Student: Which surface of the target does this nanobody cover?

Tutor: A mostly helical patch of a DNA-packaging protein from Bacillota, mixing acidic and aromatic side chains. Every structure and outcome we discuss is a model's prediction, untested by experiment.

Student: Here are the sequences, numbered sequentially along each chain rather than by an antibody scheme.

Target: MMLELVRKALRVDGPDHDEEIQGLIAAARADLALSGVALEKAQSDDDPLIERAIITYCRAEFDYADQATDKLRQSYEMLKRHLTLSEEYRGGSS

Starting nanobody, our initial working design: EVQLVESGGGLVQTGDSLRLSCAASGSDISDANVAWFRQAPGKQRELVARVIGQDYIFYADFAKVRFTISRDTAKQTVYLQMSSLRPEDTAVYYCAVSLNLRHYWGQGTQVTVSS

Computed backbone of the complex, before any changes:
């Protein structure tokens, strides 16, 4: 599910990059959790904000030379900050 | 801030092996995403190999059999072992690191493979 969403967002056809994309998804979830998003939320497969965060991370990281990388990083950081300030999403609050 | 310095490039002959090194300083790269790219004259930079986090290693099709990426955390160094080199492998090879989605690049090291 998440893999298919990211594959589509990266405009990658077929499964040839699946291991690479799985690695990027895992890195995104780890970064969210490390930054203060609750672990169960960071591991979610059906939360639209988590999906958007993971997709944005993967787009920013997939191609280091892409000129859009700075804008994607800024978008990811903004969304991550929103998540970590939200009581629904932040970890360690109780 | 990460500083990356590549070394190990040079002029070699078809069939030779070479090991490229990328020494990192400034920040700990043990958990960083690391990669090697290459760029031949007049061509776009292309991915050779990458390590994502601790567990995921990906190689471009041309590199899957002949090249190996690795990381020595104690030395803070990334390696690219290249074997069975061909003239089409001639390029400047760049080390790259991603920390917090900020991308850092080395200066590049030239690899030239003669026939």
């Amino acid at each position: 599910m998440m893999l298919e969403l990211v594959r589509k967002a990266l405009r990658v056809d077929g499964p040839d990059h699946d291991e690479e994309i799985q690695g990027l998804i895992a890195a995104a979830r780890a970064d969210l959790a490390l930054s203060g998003v609750a672990l169960e939320k960071a591991q979610s497969d059906d939360d639209p904000l988590i999906e958007r965060a993971i997709i944005t991370y993967c787009r920013a990281e997939f191609d280091y030379a892409d000129q859009a990388t700075d804008k994607l990083r800024q978008s990811y950081e903004m969304l991550k900050r929103h998540l970590t300030l939200s009581e629904e999403y932040r970890g360690g609050s109780s | 801030e990460v500083q990356l310095v590549e070394s190990g490039g040079g002029l070699v002959q078809t069939g030779d092996s070479l090991r490229l090194s990328c020494a990192a300083s400034g920040s700990d790269i043990s958990d960083a995403n690391v990669a090697w790219f290459r760029q031949a004259p007049g061509k776009q930079r292309e991915l050779v190999a990458r390590v994502i986090g601790q567990d995921y290693i990906f190689y471009a099709d041309f590199a899957k059999v002949r090249f190996t990426i690795s990381r020595d955390t104690a030395k803070q160094t990334v390696y690219l072992q290249m074997s069975s080199l061909r003239p089409e492998d001639t390029a400047v090879y760049y080390c790259a690191v991603s920390l917090n989605l900020r991308h850092y690049w080395g200066q590049g090291t030239q690899v030239t493979v003669s026939s």

The binder's F58, in CDR2, rests against the target's H17 and E20. Is F58→V predicted to be a stronger binder or a weaker one?

Tutor: Neither; it comes out about equal, and the working design stays. Valine touches the target's E19 and E20, so the ring seems dispensable.

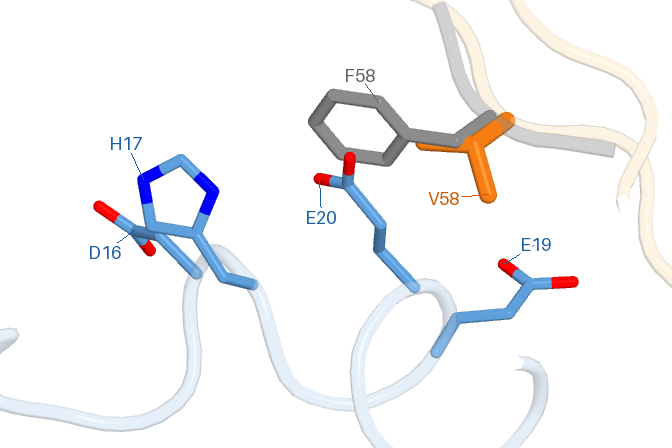
F58→V near the target's H17, E19 and E20, with the old side chain gray, the new one orange and target residues blue. Here and below, any dashes link polar atoms that lie close in one sampled model; the discussion ignores those that don't recur across predictions.

Student: L101, in CDR3, nestles among the target's Y57, A60, E61, R73 and Y76. Describe the change in predicted affinity from L101→R.

Tutor: It falls sharply, and no reliable binding arrangement emerges. A long, positive side chain probably suits this partly aromatic pocket poorly, especially beside the target's R73.

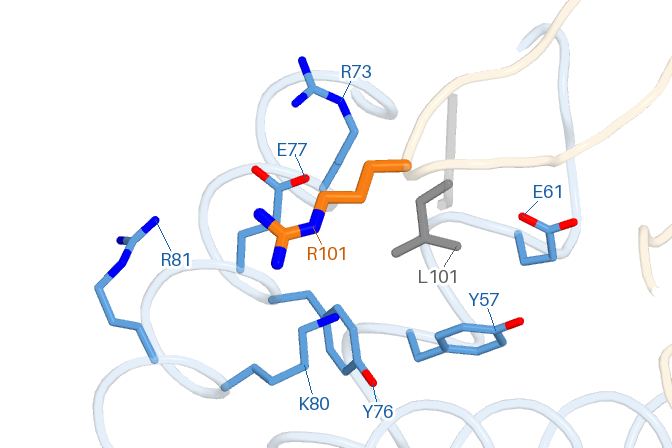
L101→R overlaid on the earlier pose, near the target's Y57, E61, R73 and Y76.

Student: Y56, in CDR2, lies against the target's Q22, G23 and A26. Is predicted binding preserved, improved or reduced following Y56→S?

Tutor: Preserved, and we keep tyrosine. Serine only grazes the target's G23, suggesting that the ring's contacts add little here.

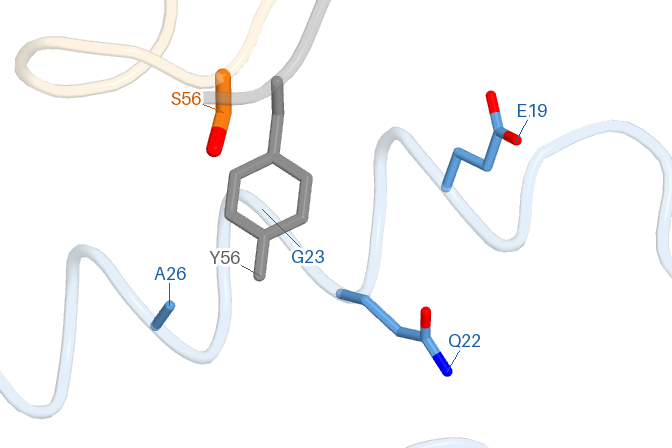
Y56→S beside the target's Q22, G23 and A26.

Student: R50, in CDR2, forms a salt bridge with the target's E20 and hydrogen bonds to the backbone of its E61 and F62. Does R50→N give better predicted affinity?

Tutor: No, far poorer, with no dependable placement on the target. Asparagine is short and neutral, so it presumably cannot link those sites.

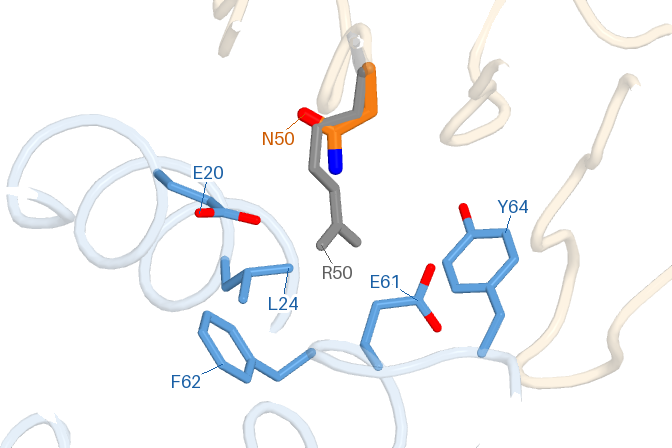
R50→N overlaid on the earlier pose, near the target's E20, E61 and F62.

Student: N100, in CDR3, just brushes the target's R73 and E77. Before I put N100→K on the order sheet, is it expected to hurt binding?

Tutor: No, it's essentially neutral, and isn't carried forward. Lysine makes the same glancing contacts, so this position looks peripheral. The binder's H103 gains a hydrogen bond to the target's A60 backbone, without evident benefit.

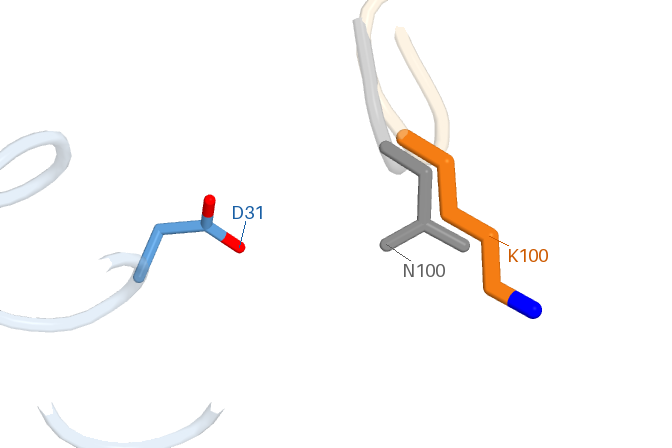
N100→K with the target's D31.

Student: Back to the leucine between the target's Y57 and Y76. Could L101→G give a tighter hold in the model?

Tutor: No, a much looser one, and the pose becomes uncertain. Glycine likely leaves the pocket empty and the loop more flexible.

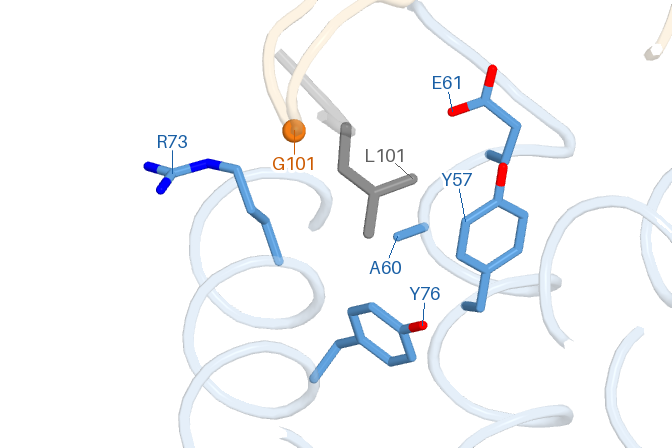
L101→G overlaid on the earlier pose, near the target's Y57, A60, E61, R73 and Y76.

Student: R50→S replaces the arginine paired with the target's E20. Is that a stronger or a weaker predicted binder?

Tutor: A far weaker one, with no convincing pose. Serine can form hydrogen bonds, but probably falls well short of arginine's partners.

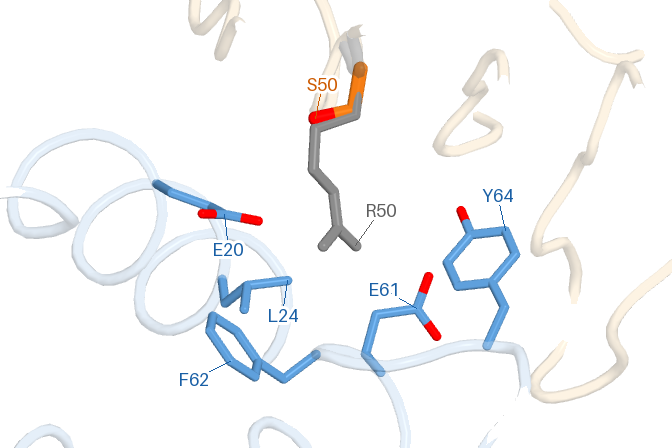
R50→S overlaid on the earlier pose, near the target's E20, E61 and F62.

Student: What does predicted affinity do with L101→A, which trims the leucine touching the target's Y57, R73 and Y76?

Tutor: It falls, though less than with glycine. Alanine meets the target's Q74 instead, while the binder's R50 loses its packing against the target's E20, and its R102 leaves the target's R73. The binder seems to shift without leucine to seat it. New links, including a salt bridge from its K64 to the target's E19, don't compensate.

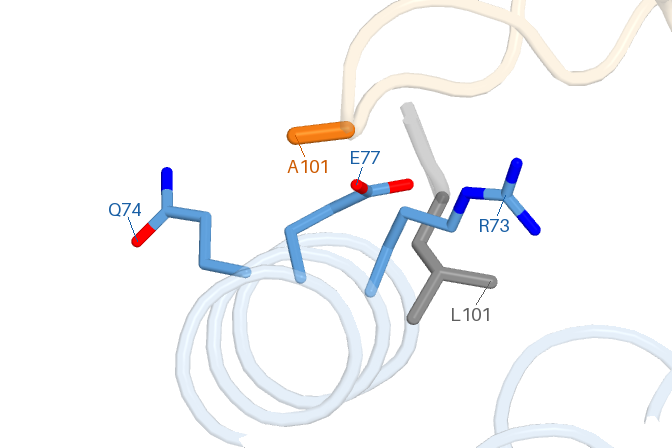
L101→A near the target's R73, Q74 and E77, with the old binder overlaid on the new pose.

Student: With R50→H, a ring replaces the arginine spanning the target's E20, E61 and F62. Is computed binding preserved, improved or reduced?

Tutor: Greatly reduced, and the model cannot dock it with confidence. Histidine is shorter and mostly uncharged at neutral pH, probably a poor substitute in that salt bridge.

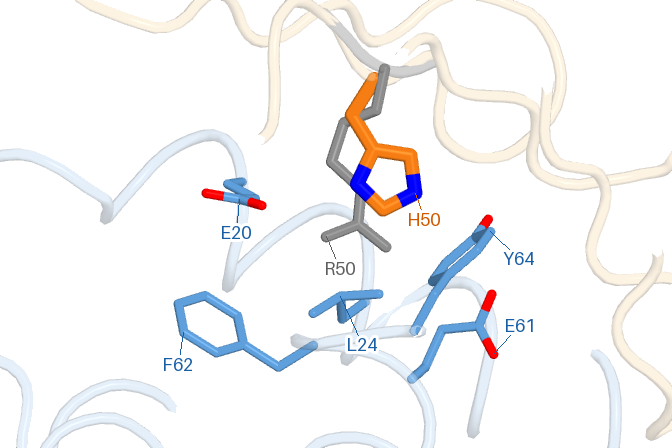
R50→H overlaid on the earlier pose, near the target's E20, E61 and F62.

Student: H103, in CDR3, leans on the target's Y64 and T69. Does H103→Y offer better predicted affinity than the working design?

Tutor: No, poorer. Tyrosine keeps those neighbours, touches the target's E61 and hydrogen bonds to its A60 backbone. The binder's N33 also gains a bond to the target's Y57. These contacts don't explain the decline.

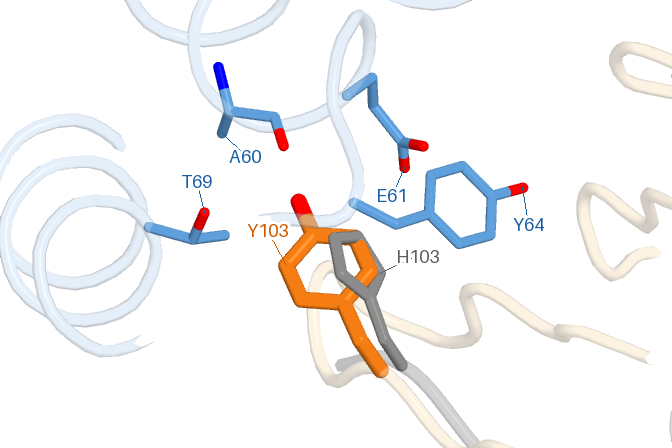
H103→Y among the target's A60, E61, Y64 and T69.

Student: Before I order H103→W, at that same spot against the target's Y64 and T69, is it predicted to hurt?

Tutor: Yes, binding suffers. Tryptophan retains only the target's Y64, and the binder's A96 loses touch with that ring. With both larger aromatics faring worse, space may be limited.

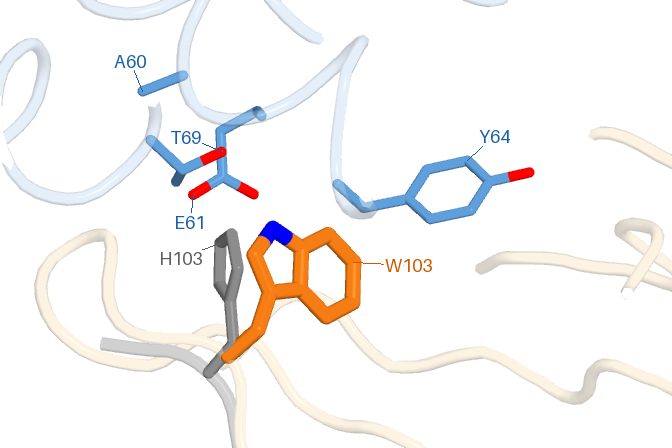
H103→W among the target's A60, E61, Y64 and T69.

Student: S98, in CDR3, hydrogen bonds to the target's E61 and sits against its Y64. Could S98→A tighten the predicted hold?

Tutor: No, it loosens. Alanine scarcely reaches either residue, so the hydroxyl's bond to the carboxylate probably matters. The binder's N33 again bonds to the target's Y57, without making up the loss.

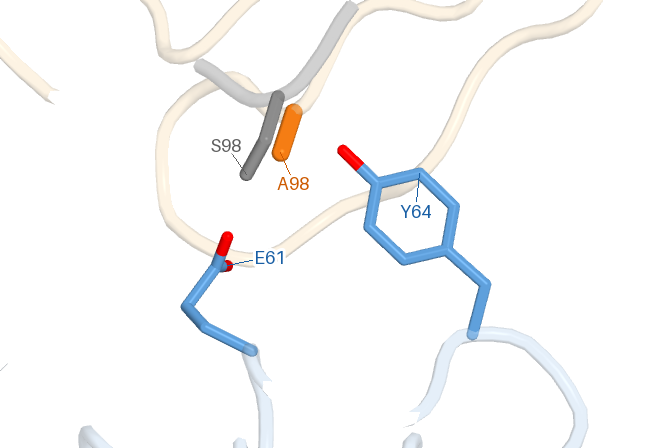
S98→A beside the target's E61 and Y64.

Student: R50→Q puts an amide in place of the target E20's salt-bridge partner. Stronger or weaker, according to the model?

Tutor: Much weaker, with no trustworthy pose. Glutamine is longer than asparagine but still neutral. All these replacements give up both reach and a dependable positive charge, so we can't separate the two.

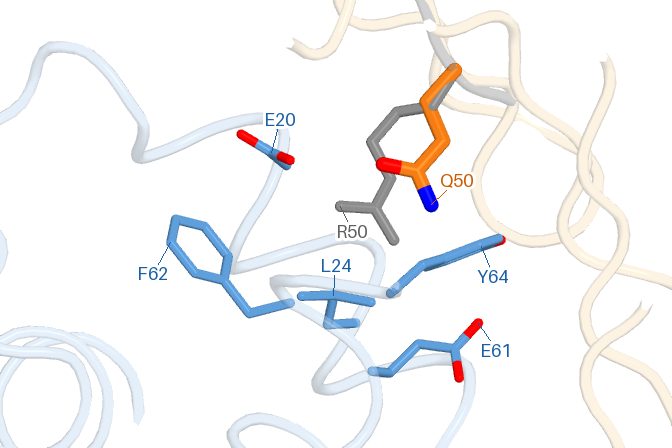
R50→Q overlaid on the earlier pose, near the target's E20, E61 and F62.

Student: N33, in CDR1, hydrogen bonds to the target's E61. Describe the change in predicted affinity from N33→H.

Tutor: It rises, and this becomes the working design. Histidine hydrogen bonds to the target's Y57 and lies against its E61, though the binder's R50 loses its bond to the target's F62 backbone. Asparagine also reached that tyrosine in two weaker candidates, so the ring's fit may matter alongside the bond.

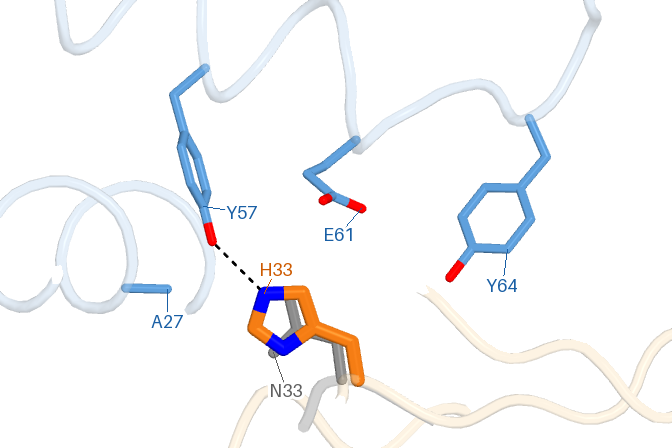
N33→H near the target's A27, Y57, E61 and Y64.

Student: With H33 in place, the binder's F58 touches only the target's E20. Is predicted binding preserved, improved or reduced following F58→V now?

Tutor: Improved, so valine joins the working design. It contacts the target's E19 and E20. The binder's Y56 leaves the target's A26 to settle against its E19 and hydrogen bond to that residue's backbone. The smaller side chain may permit this adjustment. The same edit was neutral with N33, so its value appears to depend on context.

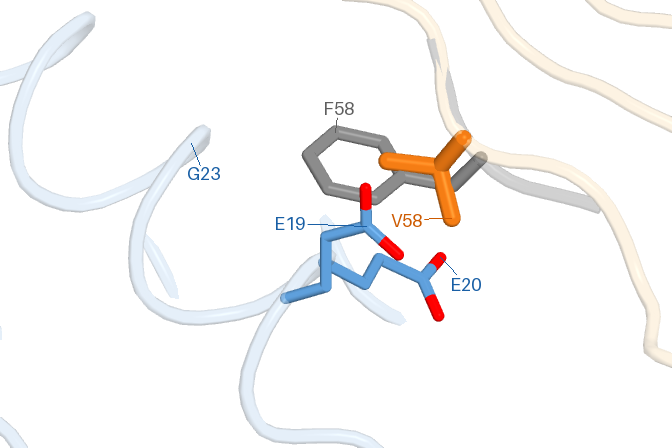
F58→V beside the target's E19, E20 and G23.

Student: L101 now touches the target's Y57, E61, R73 and Y76. Does L101→P give better predicted affinity than the working design?

Tutor: No, far poorer. Proline's backbone hydrogen bonds to the target's R73, but the pocket contacts vanish, as does the bond from the binder's H103 to the target's E61. New contacts through the binder's A35, R50 and S98 don't offset that. Like glycine and alanine, proline probably cannot fill the pocket, and it may also reshape the loop.

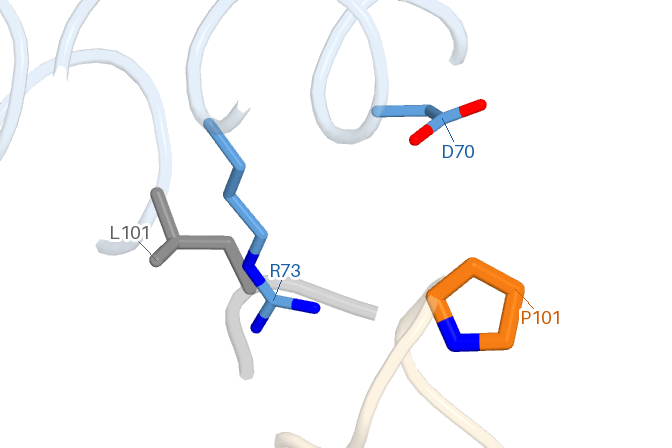
L101→P near the target's D70 and R73, with the old binder overlaid on the new pose.

Student: Which design comes out best overall?

Tutor: The one carrying N33→H + F58→V. It is predicted to bind far better than the start, although confidence in its interface is only moderate.

Final sequence: EVQLVESGGGLVQTGDSLRLSCAASGSDISDAHVAWFRQAPGKQRELVARVIGQDYIVYADFAKVRFTISRDTAKQTVYLQMSSLRPEDTAVYYCAVSLNLRHYWGQGTQVTVSS

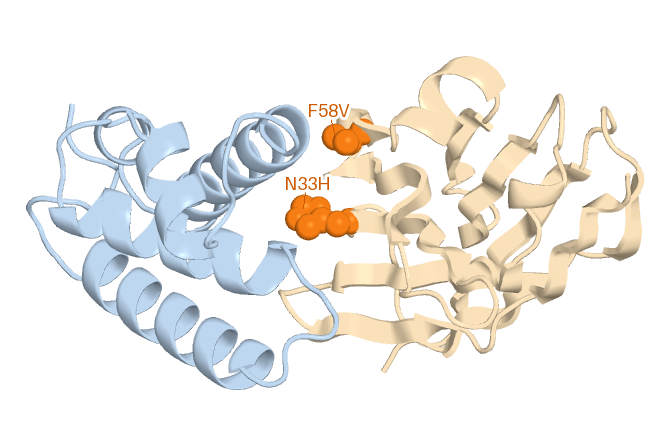
The final complex, with the target pale blue, the binder pale orange and side chains that differ from the start as orange spheres.

Student: So what does this target want from a binder?

Tutor: The predictions favor two anchors: a long, positive arginine at binder position 50, linking the target's E20 to its E61 backbone, and a hydrophobic leucine at 101, among the target's Y57, E61, R73 and Y76. Around the target's E61, they favor histidine at 33, serine's hydroxyl at 98 and histidine at 103. Compact valine at 58 helps once H33 is present. The binder's A96 and W105 also rest on the target's Y64, and its I52 on G23 and L24, though no edit probes them. Positions 56 and 100 look tolerant, at least in the starting design.

They argue against shorter, neutral residues at 50, against arginine, proline or very small residues at 101, against losing the hydroxyl at 98, and against larger rings at 103.